# A nanobody against a LysR family regulator, one step at a time

The target is a LysR family transcriptional regulator from *Limosilactobacillus reuteri*, possibly one domain of it.

Target sequence: MIDNYLLEELVTFANEKTLAKTAEKLNVTQPTVTRGMQKLEDDLGIQLFNRQPNRIVLTDTGKLAAEKATEVLAVNRNFVQQLQNYAARQSVIKIGYNAL

Starting nanobody, numbered straight along the chain: EVQLVESGGGLVQAGGSLRLSCAASGFTISDYNTTWYRQAPGKEREWVAAIRSSGNIFYADSVKGRFTISRDNSKNTVYLQMNSLKPEDTAVYYCNVERVSYDEGDEEYWGQGTQVTVSS

In silico complex, binder last:
């Protein structure tokens, strides 16, 4: 099972382009981001990143993984939102029914 | 004193073989993740093979079945056996080692590179 916050790190890196900006956005240290990225690679059994002398970039597989991770995170958010909306409407209906 | 020394490059005919070595001194290479990169002229470095400190091994699709990465802890050395070489494999090959420290941040070392030239 892949932890959602590893997917969030991947997507955040895809958007921010650097470890430093990713760590800042997620309010964690750079080593924490690096360890999370390595754990995600190990869990998937694939390499998602290339190192350059002064930066790190996504591989082609890493770019696809970020696209798919965005979809997974969106489905998760939609699940939460749909249940919260349903619960709120049930509360409004019950309040209106009881007030009558 | 920390050193990371690559060797084994050279000129070889298409279909030939070479064995690259990445020898470490001043640290224990099995504690690090080791990745072989290559860089053709005008291109960025791209990974080709990796071995984690855990022993997990990864290959790029372009080299699967032709290249083999291995680690000999008694010699503190990581190898890249390159078989069935193609002109497209022509590049400078670099060894990268890295480890993430909880208290100190990332440790990373690069070798100076070894040229591999595959003639048709």

Nothing here was measured in a laboratory: the structures are computed, and each mutation's effect is judged by how a structure prediction model scores the interface.

1. Both mutations fall in CDR3 of the nanobody. In the starting design, Asn96 only grazes the target's Arg51, while Tyr102 rests against the target's Arg35. What should N96S and Y102N do together? The pair is predicted to be very harmful, scoring far below the start, which remains the best design so far. The model no longer places the nanobody reliably, so there are no new contacts to interpret. Both replacements are smaller than the originals, and Y102N also removes an aromatic ring, but the pair cannot show which change matters more.

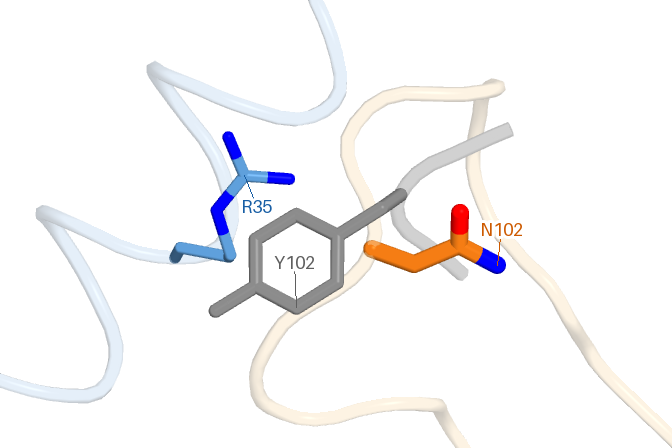
Close-up of Y102N near the target's Arg35, with the old side chain gray, the new one orange and the target blue. Only one of the repeated predictions is pictured each time, with dashes for its possible hydrogen bonds; some don't hold up in repeat predictions, and the text doesn't count them.

2. Phe58, in CDR2, packs against the target's Gly45 and Ile46. Glu98, in CDR3, lies against the target's Arg51 and forms a salt bridge with it. How does the start fare with F58L and E98R? The two are predicted to be harmless together, with a score about level, and the start is kept. Leu58 holds on to Gly45 and Ile46. Arg98 sets a like charge beside Arg51, yet it also gains a hydrogen bond to the target's Gln38. Elsewhere, Val100 loses Pro31 and Asp106 loses its hydrogen bond to Thr34. Gains and losses may roughly cancel.

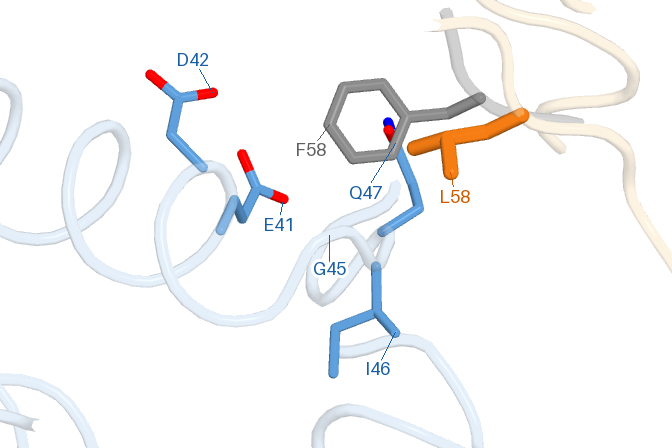
Close-up of F58L, with the target's Glu41, Asp42, Gly45, Ile46 and Gln47.

3. Arg52, in CDR2, makes salt bridges with the target's Glu41 and Asp42, and Tyr102 in CDR3 again sits on Arg35. If R52H and Y102D are made together, is affinity expected to move? Hardly: the score is about the same, and neither mutation is carried forward. His52 still packs on Asp42 and hydrogen-bonds to it, but its link to Glu41 is gone. Asp102 forms a salt bridge with Arg35. That new pairing of opposite charges may make up for the weaker hold at position 52.

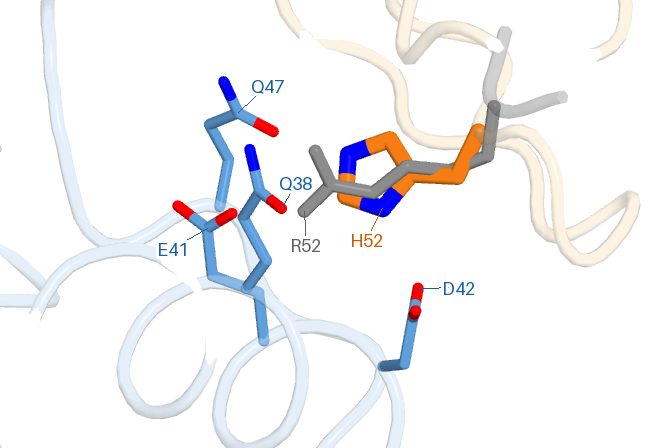
Close-up of R52H, with the target's Gln38, Glu41, Asp42 and Gln47.

4. Two small CDR3 residues are enlarged next. Ser101 has only faint contact with the target's Pro31 and Arg35, and Gly105 has a similarly faint one with Pro31. Do S101E and G105L help the nanobody grip? They are expected to reduce affinity, so the start stays in place. Glu101 manages no more than a light touch on Arg35, and Leu105 has no lasting contact at all. Asn33 does gain a hydrogen bond to Gln38, while Trp110 no longer packs on Gln52. The likely problem is added bulk that finds no partner, though the contacts do not say which mutation costs more.

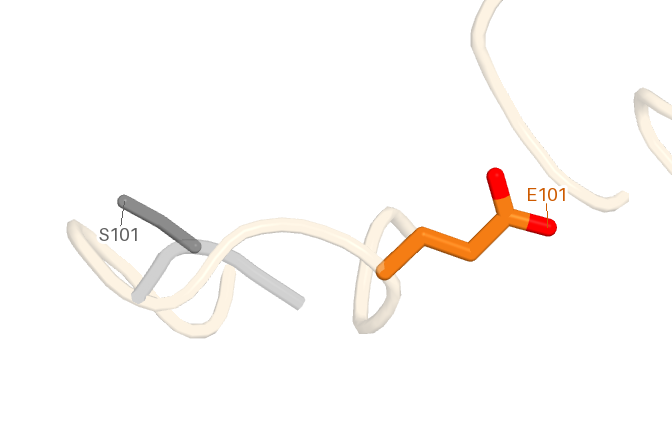
Close-up of S101E, with the old binder laid onto the new pose; no target residue is close enough to be drawn.

5. Phe58 packs on Gly45 and Ile46, and Tyr102 on Arg35. What follows from F58Y, which adds a hydroxyl group to the ring, combined with Y102L, which removes a ring altogether? The change is predicted to be neutral, and the start remains the best design so far. Tyr58 keeps Gly45 and gains a hydrogen bond to the target's Asp42, but gives up Ile46. Leu102 still lies against Arg35. The polar contact won at position 58 may offset the greasy one lost there.

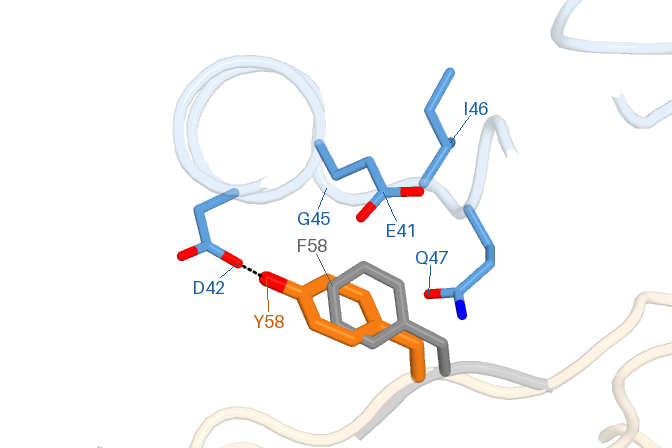
Close-up of F58Y, with the target's Glu41, Asp42, Gly45, Ile46 and Gln47.

6. This step trims two CDR2 residues at the edge of the interface: Ala50, which lightly meets the target's Gln47, and Asn56, which lightly meets Asp42. Do A50G and N56S matter when the contacts are so slight? They are expected to hurt, and both are dropped. Gly50 and Ser56 have no steady contact with the target, although Phe58 now also packs on Gln47. Smaller side chains reach less far, which fits the direction of the result, but contacts this faint explain it only weakly.

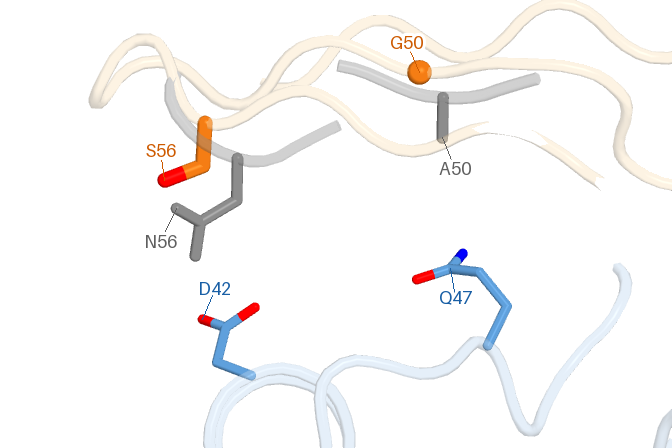
Close-up of A50G and N56S, with the target's Asp42 and Gln47.

7. Ser101 returns, still with faint contacts to Pro31 and Arg35, alongside Glu104, a CDR3 residue with no steady contact. Where does the score go with S101G and E104D? It rises above the start, and both mutations are carried forward in a new best design so far. The backbone of Gly101 now hydrogen-bonds to the target's Arg35. Asp104 remains without a partner, and Val100 loses its packing on Pro31 and Arg35, keeping Thr34. Having no side chain, glycine may let the loop's backbone come close to Arg35, but the pair was never split to test this.

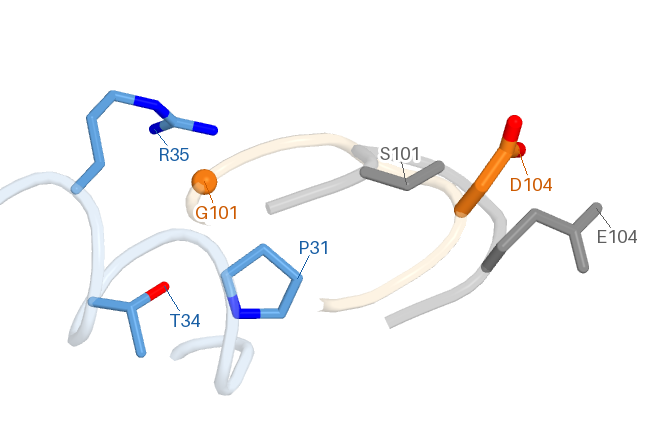
Close-up of S101G and E104D, with the old binder laid onto the new pose and the target's Pro31, Thr34 and Arg35.

8. From this new base, N96V alters the residue that grazes Arg51, and G101A adds a single methyl group where the backbone bonds to Arg35. Can CDR3 accept both? Apparently not: the pair is predicted to be severely harmful, and Asn96 and Gly101 are retained. The modelled placement is too uncertain to yield contacts. Even a small side chain at position 101 might disturb the close backbone approach, yet N96V could equally be responsible.

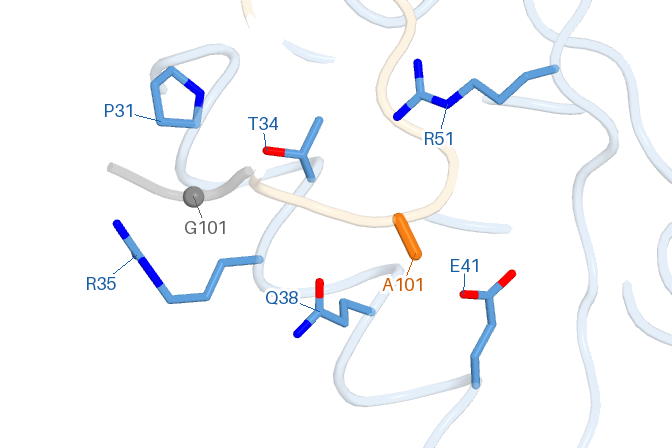
Close-up of G101A, with the variant laid onto the earlier design's pose and target residues including Pro31, Arg35 and Arg51.

9. Phe58 still packs on Gly45 and Ile46, and Val100, in CDR3, packs on Thr34. What is the expected effect of F58Y with V100N? A large loss of affinity, so neither is kept. No reliable placement emerges, and the new contacts are unknown. Since F58Y was harmless in another pairing, suspicion leans toward V100N, which puts a polar side chain where a greasy one had packed. That remains an inference, because the rest of the design has changed since then.

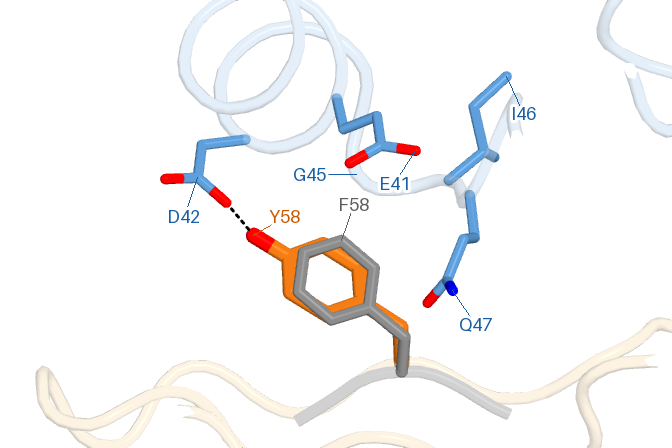
Close-up of F58Y, with the target's Glu41, Asp42, Gly45, Ile46 and Gln47.

10. F58Q replaces the ring that covers Gly45 and Ile46 with a polar chain. D106N, in CDR3, takes the charge from a residue that packs on Thr34 and hydrogen-bonds to it. Is this exchange favorable? The design scores far below the best design so far, which is unchanged. Gln58 looks busy: its side chain hydrogen-bonds to the backbone of Gly45, Ile46 and Gln47, and it still packs on the first two. Asn106 packs on Thr34 but loses the hydrogen bond, while Val100 regains Arg35. The loss at position 106 may contribute, but the contacts do not account for so large a drop.

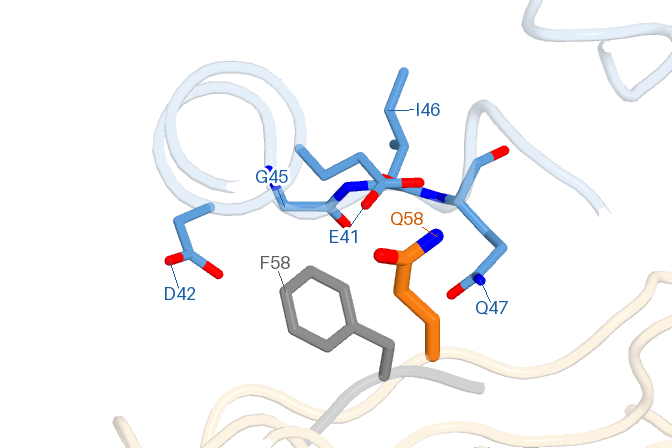
Close-up of F58Q, with the target's Glu41, Asp42, Gly45, Ile46 and Gln47.

11. Val100 and Asp106 both meet Thr34, the first by packing, the second by packing and a hydrogen bond. Could V100L and D106T, a slightly larger greasy residue and an uncharged one, serve as well? The prediction is strongly negative, and both originals stay. With no dependable placement, the new contacts cannot be read. Losing the negative charge of Asp106 in a region rich in target arginines is one plausible cause; a poor fit for the longer Leu100 is another.

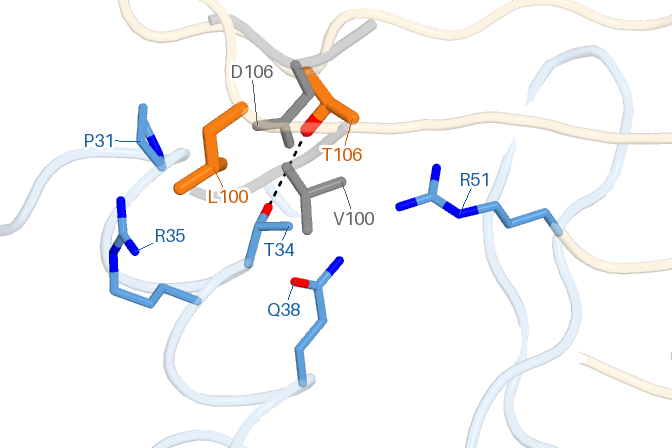
Close-up of V100L and D106T, with the target's Pro31, Thr34, Arg35, Gln38 and Arg51.

12. At this stage Glu98 forms a salt bridge with Arg51, and Gly105 just reaches Pro31. What happens when E98L gives up that charge and G105N adds a polar side chain? The pair is expected to enhance affinity, and both mutations enter the best design so far. Leu98 packs on Arg51 instead of pairing with its charge, and Asn105 still only skims Pro31. Val100 recovers its packing on Pro31 and Arg35. This wider packing may outweigh the lost salt bridge, though the two mutations were not separated.

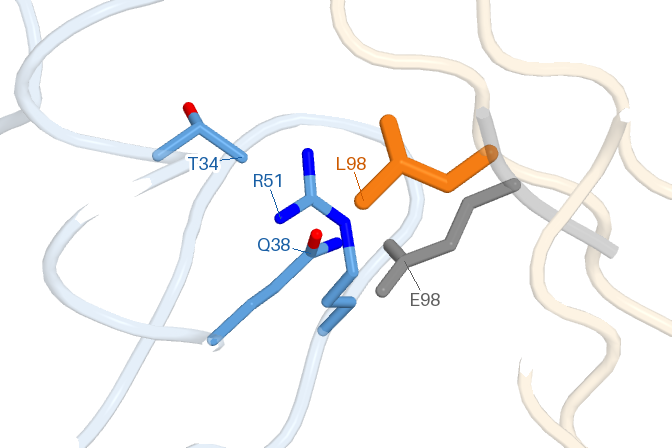
Close-up of E98L, with the target's Thr34, Gln38 and Arg51.

13. Leu98 now packs on Arg51, and the backbone of Gly101 bonds to Arg35. How well are L98R and G101P tolerated? Very poorly, by prediction; the score falls far below, and Leu98 and Gly101 remain. The placement is again unreliable. Proline stiffens the backbone, which may not suit a loop that meets Arg35 through its backbone. Arg98 would also bring a like charge toward Arg51, but arginine there was harmless in an earlier pair, so it is not an obvious culprit.

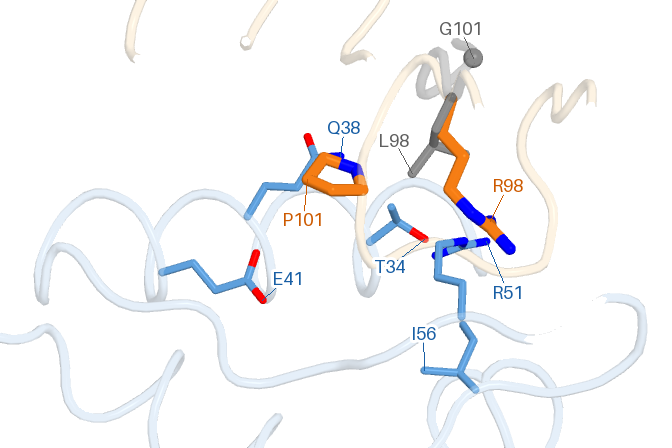
Close-up of G101P and L98R, with the variant laid onto the earlier design's pose and target residues including Thr34, Arg51 and Ile56.

14. In the best design so far, Phe58 spreads over Glu41, Asp42, Gly45, Ile46 and Gln47, while Glu108, in CDR3, forms a salt bridge with Arg51. Do F58N and E108W improve on this? They score below it and are set aside. Asn58's side chain hydrogen-bonds to the backbone of Gly45, but its packing is gone. Trp108 stacks its bulk on Arg51 without the salt bridge, and Leu98 loses that arginine. Asn33 switches its hydrogen bond from Gln38 to Asp42; Arg52 loses Glu41 but bonds to the backbone of Ile46. The small Asn58 probably covers too little surface, with E108W a possible second cost.

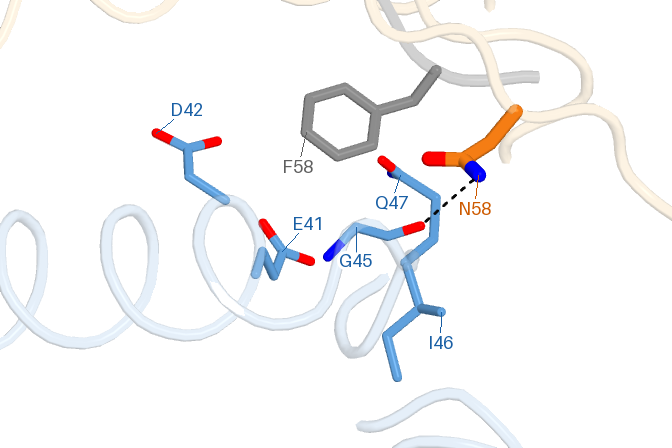
Close-up of F58N, with the target's Glu41, Asp42, Gly45, Ile46 and Gln47.

15. Asn33, in CDR1, hydrogen-bonds to Gln38, and Glu108 holds Arg51 by charge. What is expected of N33L plus E108W? Severe harm, so both original residues stay. No trustworthy placement is available. Each mutation removes the means of a polar contact, since leucine's side chain cannot hydrogen-bond and tryptophan carries no negative charge. Either loss, or both, could lie behind the result.

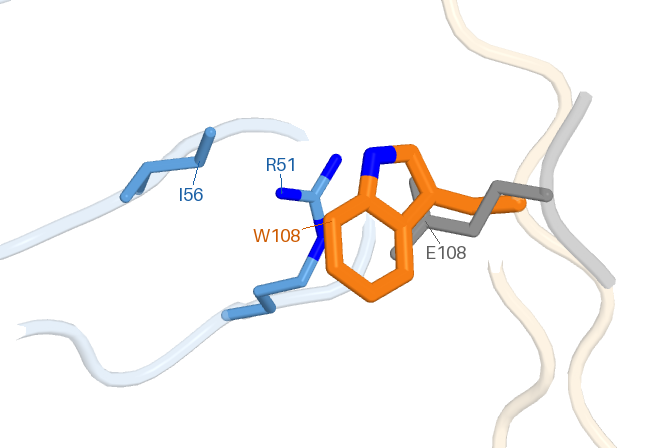
Close-up of E108W, with the variant laid onto the earlier design's pose and the target's Arg51 and Ile56.

16. Asn33 and Phe58 change together here, the first bonded to Gln38, the second spread over five target residues from Glu41 to Gln47. Does the design gain or lose with N33D and F58L? It gains: the score moves above the best design so far, and both mutations are carried forward. Asp33 keeps the hydrogen bond to Gln38. Leu58 packs only on Gly45, but nearby Trp47 adds Ile46, Arg52 adds packing on Asp42, and Asn56 gains a hydrogen bond to Asp42. These neighboring contacts may repay what the smaller Leu58 gives up.

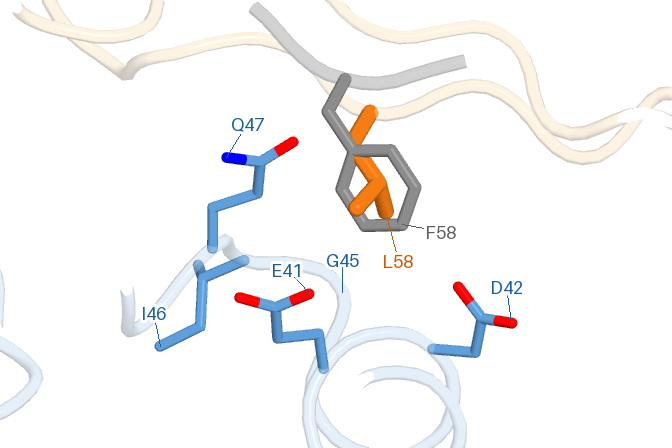
Close-up of F58L, with the target's Glu41, Asp42, Gly45, Ile46 and Gln47.

The last step gives the best design overall. It carries N33D, F58L, E98L, S101G, E104D and G105N, and is predicted to bind far better than the start.

Final sequence: EVQLVESGGGLVQAGGSLRLSCAASGFTISDYDTTWYRQAPGKEREWVAAIRSSGNILYADSVKGRFTISRDNSKNTVYLQMNSLKPEDTAVYYCNVLRVGYDDNDEEYWGQGTQVTVSS

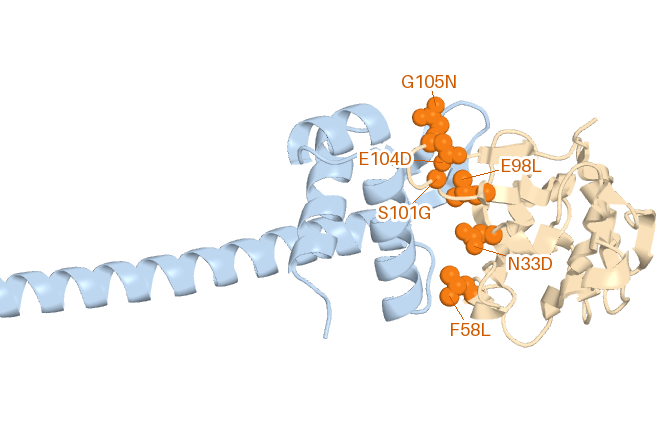
The whole final complex, with the target pale blue, the binder pale orange and the side chains that differ from the start shown as orange spheres.

What does this target want from a binder? Its surface offers arginines, acids and a few greasy patches, and the predictions favor answering each in kind. At the arginines, Glu108 pairs with Arg51 and Glu44 with Arg55; both steps with E108W lose. At the acids, Arg52 pairs with Glu41 and Asp42, though histidine was tolerated in one pair. Position 33 favors a side chain that can hydrogen-bond to Gln38.

Position 58 suits a greasy or aromatic residue: leucine and tyrosine each appear in steps that hold or gain, while the polar Gln and Asn appear only in losing ones. Position 98 is less strict, but leucine packed on Arg51 belongs to the best design. Val100 and Asp106, around Thr34, are best left alone, as is Asn96, since every pair that changes them loses heavily. Glycine is favored at position 101, where Glu, Ala and Pro all sit in losing pairs. Position 102 accepts Asp or Leu.

Tyr37, Arg45, Trp47 and Trp110 also support the modelled interface from the framework, but no step tests them. Because mutations always came in pairs, each of these lessons is a lead rather than a proof.